The surface that the binder covers is formed by several helices and the loops beside them, with aromatic and aliphatic side chains lying among polar and charged ones. It belongs to an excisionase family DNA binding protein from Intrasporangiaceae, and the sequence shown may be one domain of that protein. The minibinder has 76 residues and meets the target with two helices. Every structure and outcome described here is a computational prediction, and none comes from an assay.

Target sequence: MGLLMASRLDDLFAPYGEHLTTKELGEIFGVSEPTVRRWLASGVIPAYKVGTSWVILAAEVRDWMEEQRNQ

Starting binder: SEEEEAAARAFERLMERLREFLLEFLRREAEEAGLDPDSEETRRAIEAIANSIVVPLTVAYVYARLEAEERRRQQQ

All mutations are in the binder. Each design is made from, and compared with, the reference, meaning the best design so far. At first this is the starting binder.

## Design 1

Q: What does R73Q, near the end of helix 2, do to predicted binding?

A: The predicted effect is neutral. Binder R73 lies against target R8, bringing two positive charges together, whereas glutamine offers R8 a hydrogen bond. Elsewhere, binder E16 gains a hydrogen bond to target T35, and binder Y63 meets target M5. These changes look attractive but yield no clear benefit, so the reference stays.

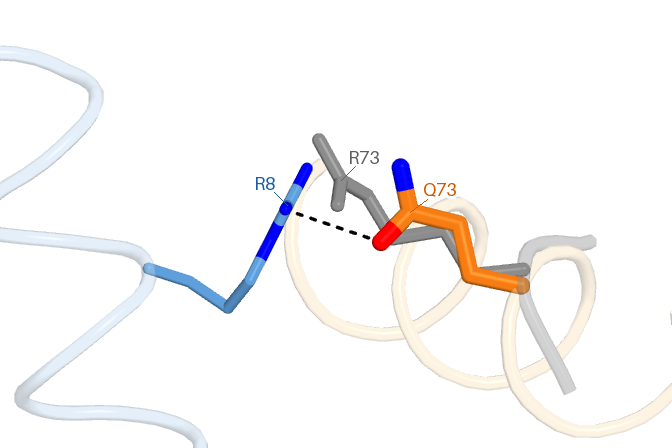
R73Q beside target R8, with the old side chain in gray, the new one in orange and the target residue in blue. Throughout, dashed lines are the polar contacts of just the one model drawn; a bond that most other predictions lack is treated as absent in the text.

## Design 2

Q: How does R19H, in helix 1, fare?

A: It has a positive predicted effect. Binder R19 rests against target R38 despite their like charges. Histidine keeps that contact and adds a hydrogen bond, while binder T58 gains contact with target F29. A compact, mostly uncharged ring probably lets this position stay close to R38 without repulsion. R19H is carried forward.

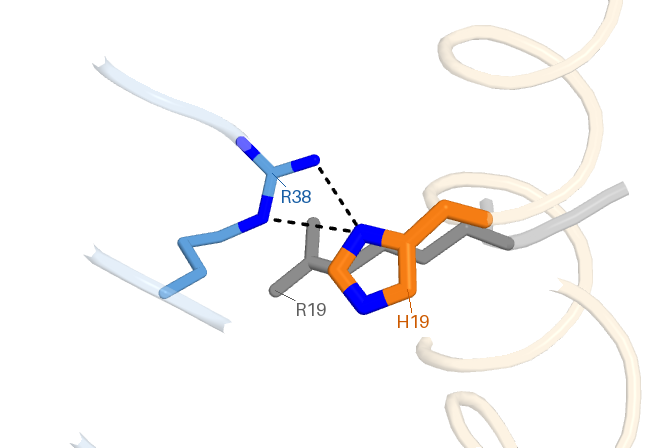
R19H with target R38.

## Design 3

Q: N51Q lengthens an amide side chain in helix 2. What follows?

A: The predicted effect is neutral. Binder N51 hydrogen bonds to target S42 and sits against target V44. Glutamine gives these up for a hydrogen bond to target W39, apparently an even trade. The reference keeps N51.

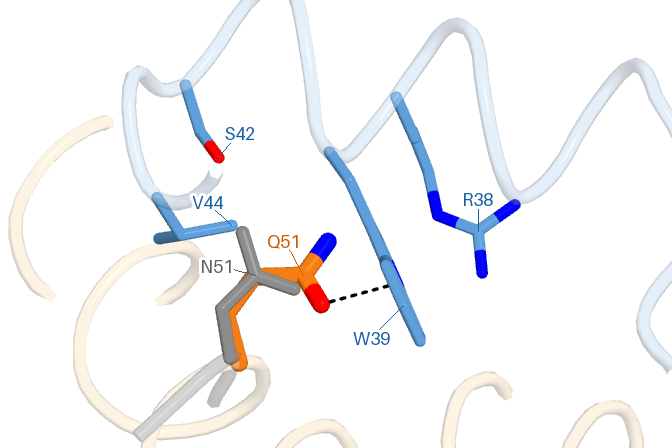
N51Q with target R38, W39, S42 and V44.

## Design 4

Q: What comes of adding a positive charge near the C terminus with Q74R?

A: This too is neutral in the prediction. Binder Q74 only grazes target L4, and arginine only grazes target M1, so the position seems peripheral. A new contact between binder Y63 and target M5 makes no evident difference, and the mutation is not kept.

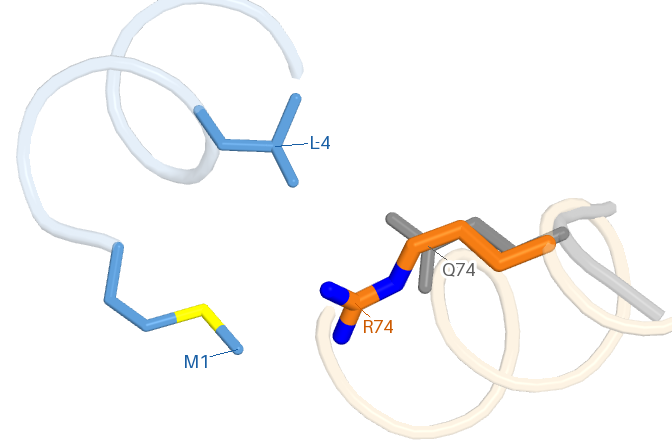
Q74R with target M1 and L4.

## Design 5

Q: And what about Q74H at the same position?

A: Predicted binding is essentially unchanged. The faint contact with target L4 disappears, histidine finds no lasting partner, and binder E67 loses its contact with target M5. Since glutamine, arginine and histidine all perform alike, position 74 probably contributes little. Q74 remains.

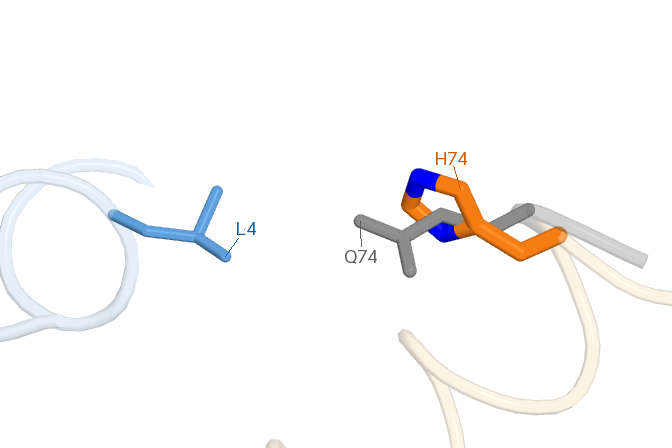
Q74H with target L4.

## Design 6

Q: P56G replaces a proline within helix 2 with glycine. What is the result?

A: The predicted effect is strongly positive. Neither residue makes a sustained contact with the target. Elsewhere, binder N51 gains contact with target W39, and target M5 exchanges binder L66 for binder E70 as a neighbour. These shifts do not explain so large a gain.

Proline lacks a backbone amide hydrogen and tends to kink a helix, so its removal may let helix 2 settle better against the target, even though glycine is itself a poor helix former. P56G joins the reference.

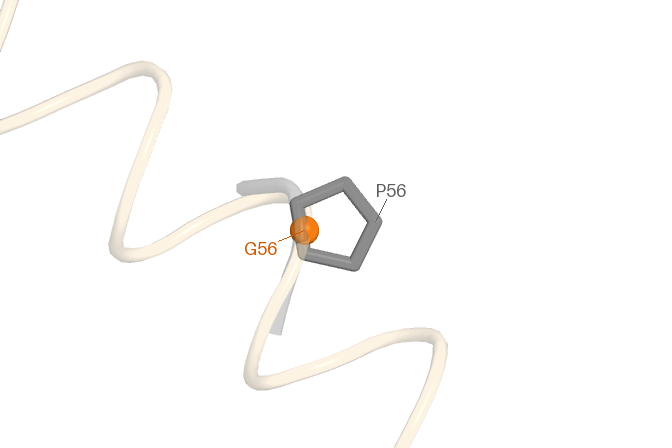
P56G, with no target residue near enough to be drawn.

## Design 7

Q: Does V55L, a larger hydrophobic side chain in helix 2, change the prediction?

A: Hardly: the predicted effect is neutral. Binder V55 nestles against target W39, V44 and W64. Leucine keeps these and also reaches target F29 and I45, while binder N51 gains contact with target R38. The patch evidently has room for leucine, but touching more residues is not automatically an advantage. The reference is unchanged.

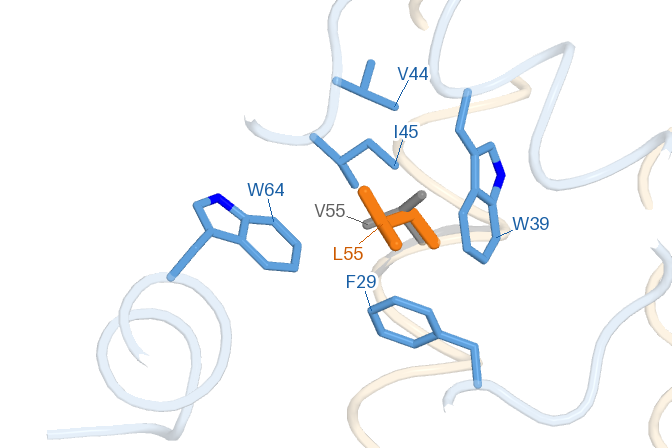
V55L with target F29, W39, V44, I45 and W64.

## Design 8

Q: What happens when V54Y puts an aromatic ring one position earlier?

A: The predicted effect is again neutral. Tyrosine preserves valine's contact with target W39 and extends to target T35. Binder E16 gains a hydrogen bond to T35 and a salt bridge with target R38, but binder H19 no longer rests on R38. The gains and the loss may cancel, and V54 stays.

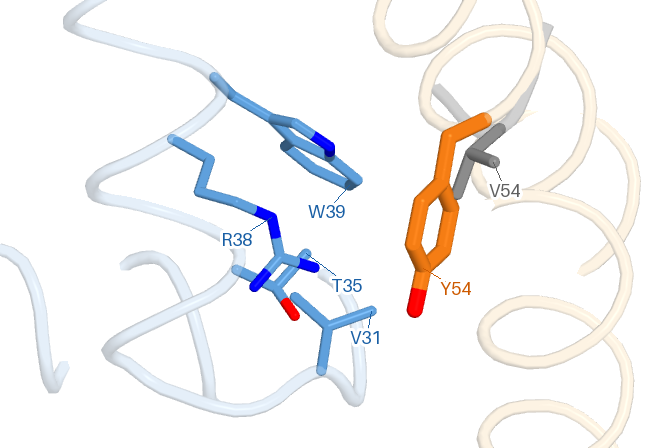
V54Y with target V31, T35, R38 and W39.

## Design 9

Q: How does H19Q, in helix 1, compare with the reference?

A: Its predicted effect is negative. Binder H19 lies against target R38, which glutamine scarcely reaches. Taken with Design 2, this suggests that avoiding a positive charge is only part of the job, and that the side chain must also fit closely against R38. H19 is retained.

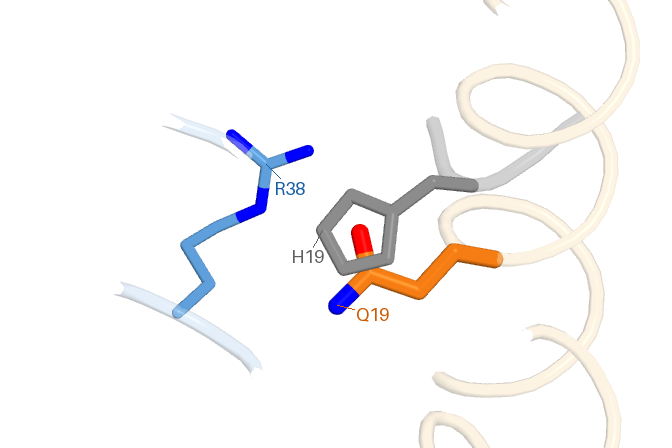
H19Q with target R38.

## Design 10

Q: E16I+Y63I places an isoleucine in each helix. What is the outcome?

A: The pair has a strongly negative predicted effect. Binder E16 loses its hydrogen bond to target S32, and I16 merely brushes target T35. Binder Y63 lies against target M65 and R69, with hydrogen bonds to the M65 backbone and target E66. I63 keeps only R69 and adds target M5.

Binder E70 also loses target L4 and M5. New hydrogen bonds from binder E12 to target S32 and T35 do not compensate, nor does contact between binder V59 and target M65. Losing the aromatic ring is a plausible cause, but either mutation could be responsible. Neither is kept.

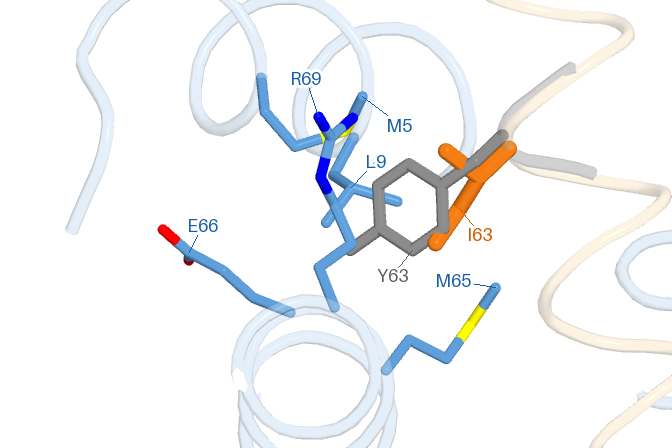
Y63I with target M5, L9, M65, E66 and R69.

## Design 11

Q: What do A48V+Y63F, both in helix 2, do together?

A: The predicted effect is positive. Phenylalanine lacks tyrosine's hydroxyl and loses its hydrogen bonds, yet stays against target M65 and R69 and gains target L9. Binder A48 skims target V44, and valine does little more, skimming target S42 as well. Binder E70 loses contact with target M5.

The hydrogen bonds at position 63 thus seem dispensable, and a nonpolar ring may suit this greasy spot, although a contribution from V48 cannot be excluded. Both mutations are carried forward.

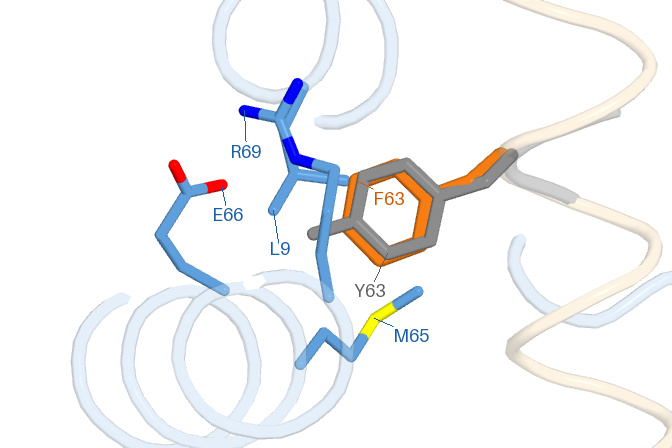
Y63F with target L9, M65, E66 and R69.

## Design 12

Q: E16Q+H19F+N51S+L66M changes two positions in each helix. How does it do?

A: The combination is negative in its predicted effect. Binder position 16 trades a marginal contact with target S32 for marginal ones with target T35 and R38. F19 lies against R38 as histidine does. Serine at 51 keeps the hydrogen bond to target S42 and the contact with target V44 but loses target W39. Methionine at 66 retains target R8 and L9 and adds target L12.

Binder E12 engages target S32 and T35 more, while binder T58 loses target F29. Thinner coverage of the target's aromatic residues may explain the decline, but no single mutation can be blamed. The reference stands.

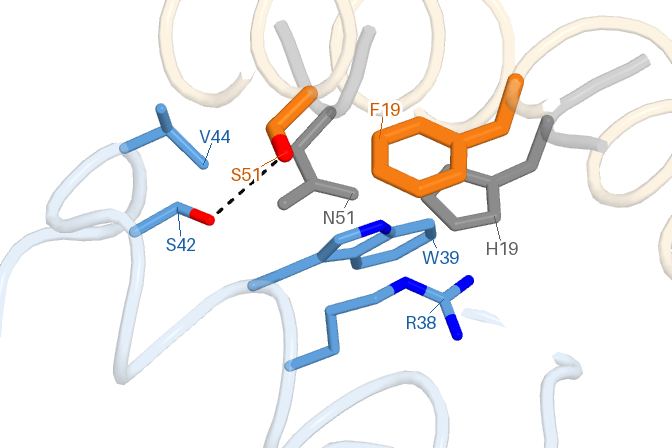
N51S+H19F with target R38, W39, S42 and V44.

## Design 13

Q: What is predicted for A8V+N51D+V55L+A60G, the first in helix 1 and the rest in helix 2?

A: Together they have a positive predicted effect. Aspartate at 51 keeps asparagine's contacts with target W39, S42 and V44, including the S42 hydrogen bond, and adds a salt bridge with target R38. Binder V8 reaches target G30, where alanine has no stable contact. L55 again extends to target F29 and I45, and position 60 stays out of contact. Binder E70 gains a salt bridge with target R8.

Because V55L alone is neutral on an earlier reference, the charge pairing with R38 is an appealing explanation, though it is not tested separately. All four mutations enter the reference.

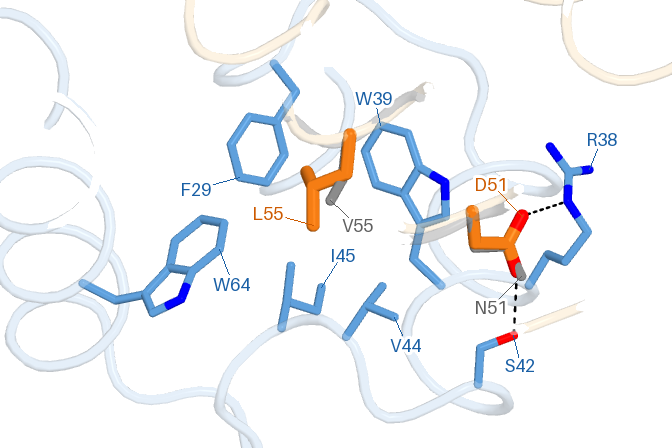
N51D+V55L with target F29, R38, W39, S42, V44, I45 and W64.

## Design 14

Q: How does the binder respond to E47Q+S52V+V62Y+R73A, all in helix 2?

A: The predicted effect is negative, and large. Binder V62 sits against target F29 and M65. Tyrosine keeps M65 but leaves F29 for target L9 and L12, and binder L55 loses F29 too. Meanwhile, V52 makes firmer contact with target V44 than serine does, position 47 stays at the fringe of target S42, and A73 removes the like charge near target R8.

The bulky tyrosine may disturb the fit around F29, though the other mutations could share the blame. None is kept.

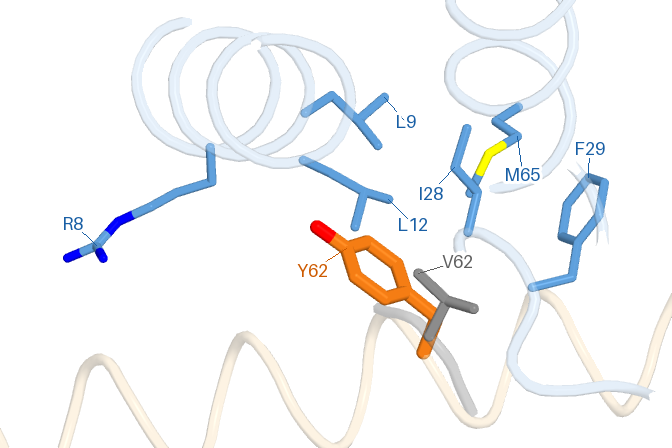
V62Y with target R8, L9, L12, I28, F29 and M65.

## Design 15

Q: E12M+F63Q+R65V+E70G alters one position in helix 1 and three in helix 2. What results?

A: A strongly negative effect is predicted. Methionine at 12 touches target G30 and V31 but loses glutamate's hydrogen bond to the target S32 backbone. Glutamine at 63 keeps target R69, adds target M5 and hydrogen bonds to the target M65 backbone, but gives up the ring's packing against target L9 and M65. G70 cannot form the salt bridge with target R8, and V65 drops arginine's slight contacts with target I28 and F29.

Binder V8 also loses target G30, while binder V59 gains target Q68. Polar and hydrophobic losses probably add up, in unknown proportions. The reference is retained.

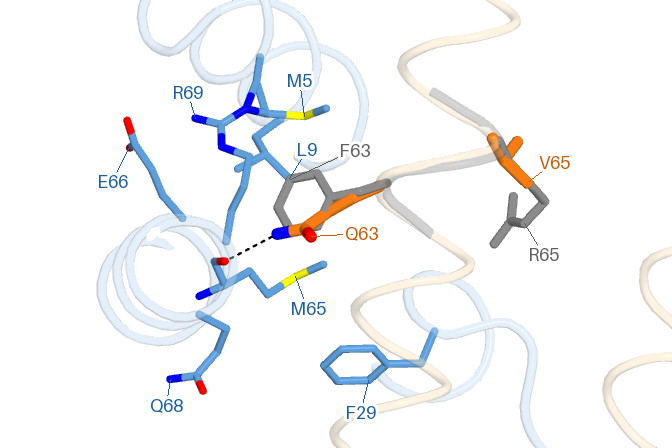
F63Q+R65V with target M5, L9, F29, M65, E66, Q68 and R69.

## Design 16

Q: What does L66I+E70R, which includes a charge reversal late in helix 2, bring about?

A: On balance, the predicted effect is neutral. Isoleucine keeps leucine's contact with target L9 and adds target S7 and R8. Arginine at 70 loses the salt bridge with R8 and lies against S7 instead. Binder R73 is no longer close to R8, binder E4 meets target M5, and binder E5 and V8 meet target L3. These adjustments may offset the lost salt bridge. Neither mutation is adopted.

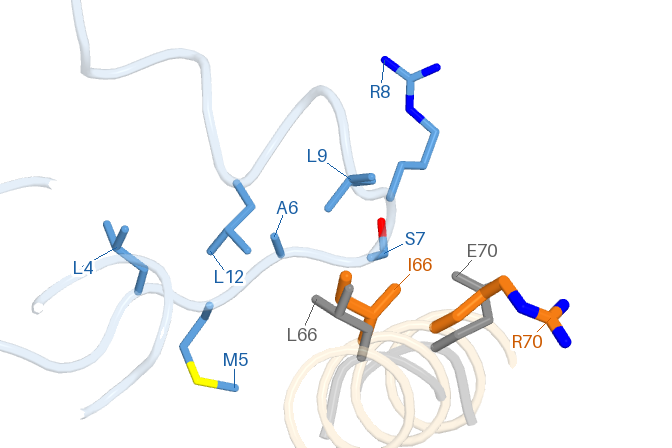
L66I+E70R with target residues including M5, S7, R8 and L9.

## Design 17

Q: E47D shortens an acidic side chain in helix 2. Does it matter?

A: The predicted effect is neutral. Glutamate and aspartate carry the same charge and both make only glancing contact with target S42, so the interface probably registers little change. E47 stays.

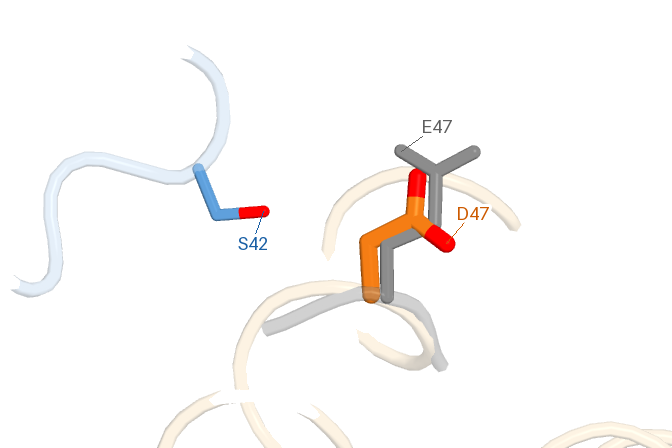
E47D with target S42.

## What the target wants from a binder

The best design overall is Design 13, whose predicted binding is far better than that of the starting binder and whose interface is modelled with confidence. It carries A8V+R19H+A48V+N51D+V55L+P56G+A60G+Y63F.

Final binder: SEEEEAAVRAFERLMERLHEFLLEFLRREAEEAGLDPDSEETRRAIEVIADSIVLGLTVGYVFARLEAEERRRQQQ

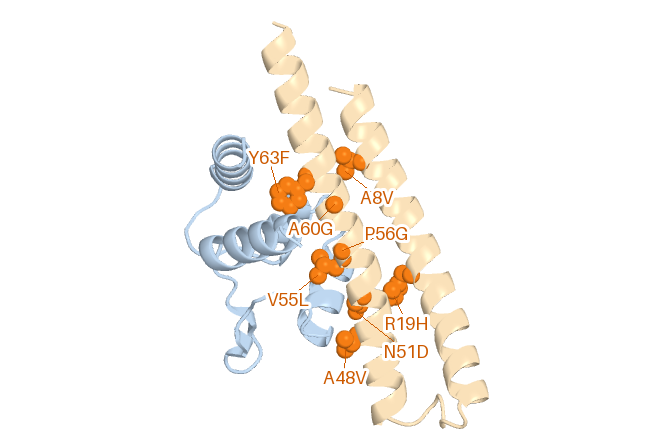
The whole final complex, with the target in pale blue, the binder in pale orange and side chains that differ from the start as orange spheres.

The predictions favor a largely hydrophobic face on helix 2. Binder L55, T58, V59 and V62 cover target F29, W39, W64 and M65, and binder F63 and L66 extend this face to target L9. Valine or leucine serves at 55, while a small side chain appears preferable at 62 and an aromatic ring at 63, though both inferences rest on combined mutations.

Around this core, the predictions favor partners suited to target R38: histidine at binder position 19 and, less certainly, aspartate at 51, which also hydrogen bonds to target S42. Binder V8 and E12 cover the target loop from G30 to S32. Binder E70 pairs with target R8, although that salt bridge appears replaceable, and the single mutations at 47, 73 and 74 matter little.

The predictions argue most clearly against proline at binder position 56, even though it makes no lasting contact with the target. They also disfavor arginine or glutamine at 19, and designs that put tyrosine at 62 or remove the ring at 63.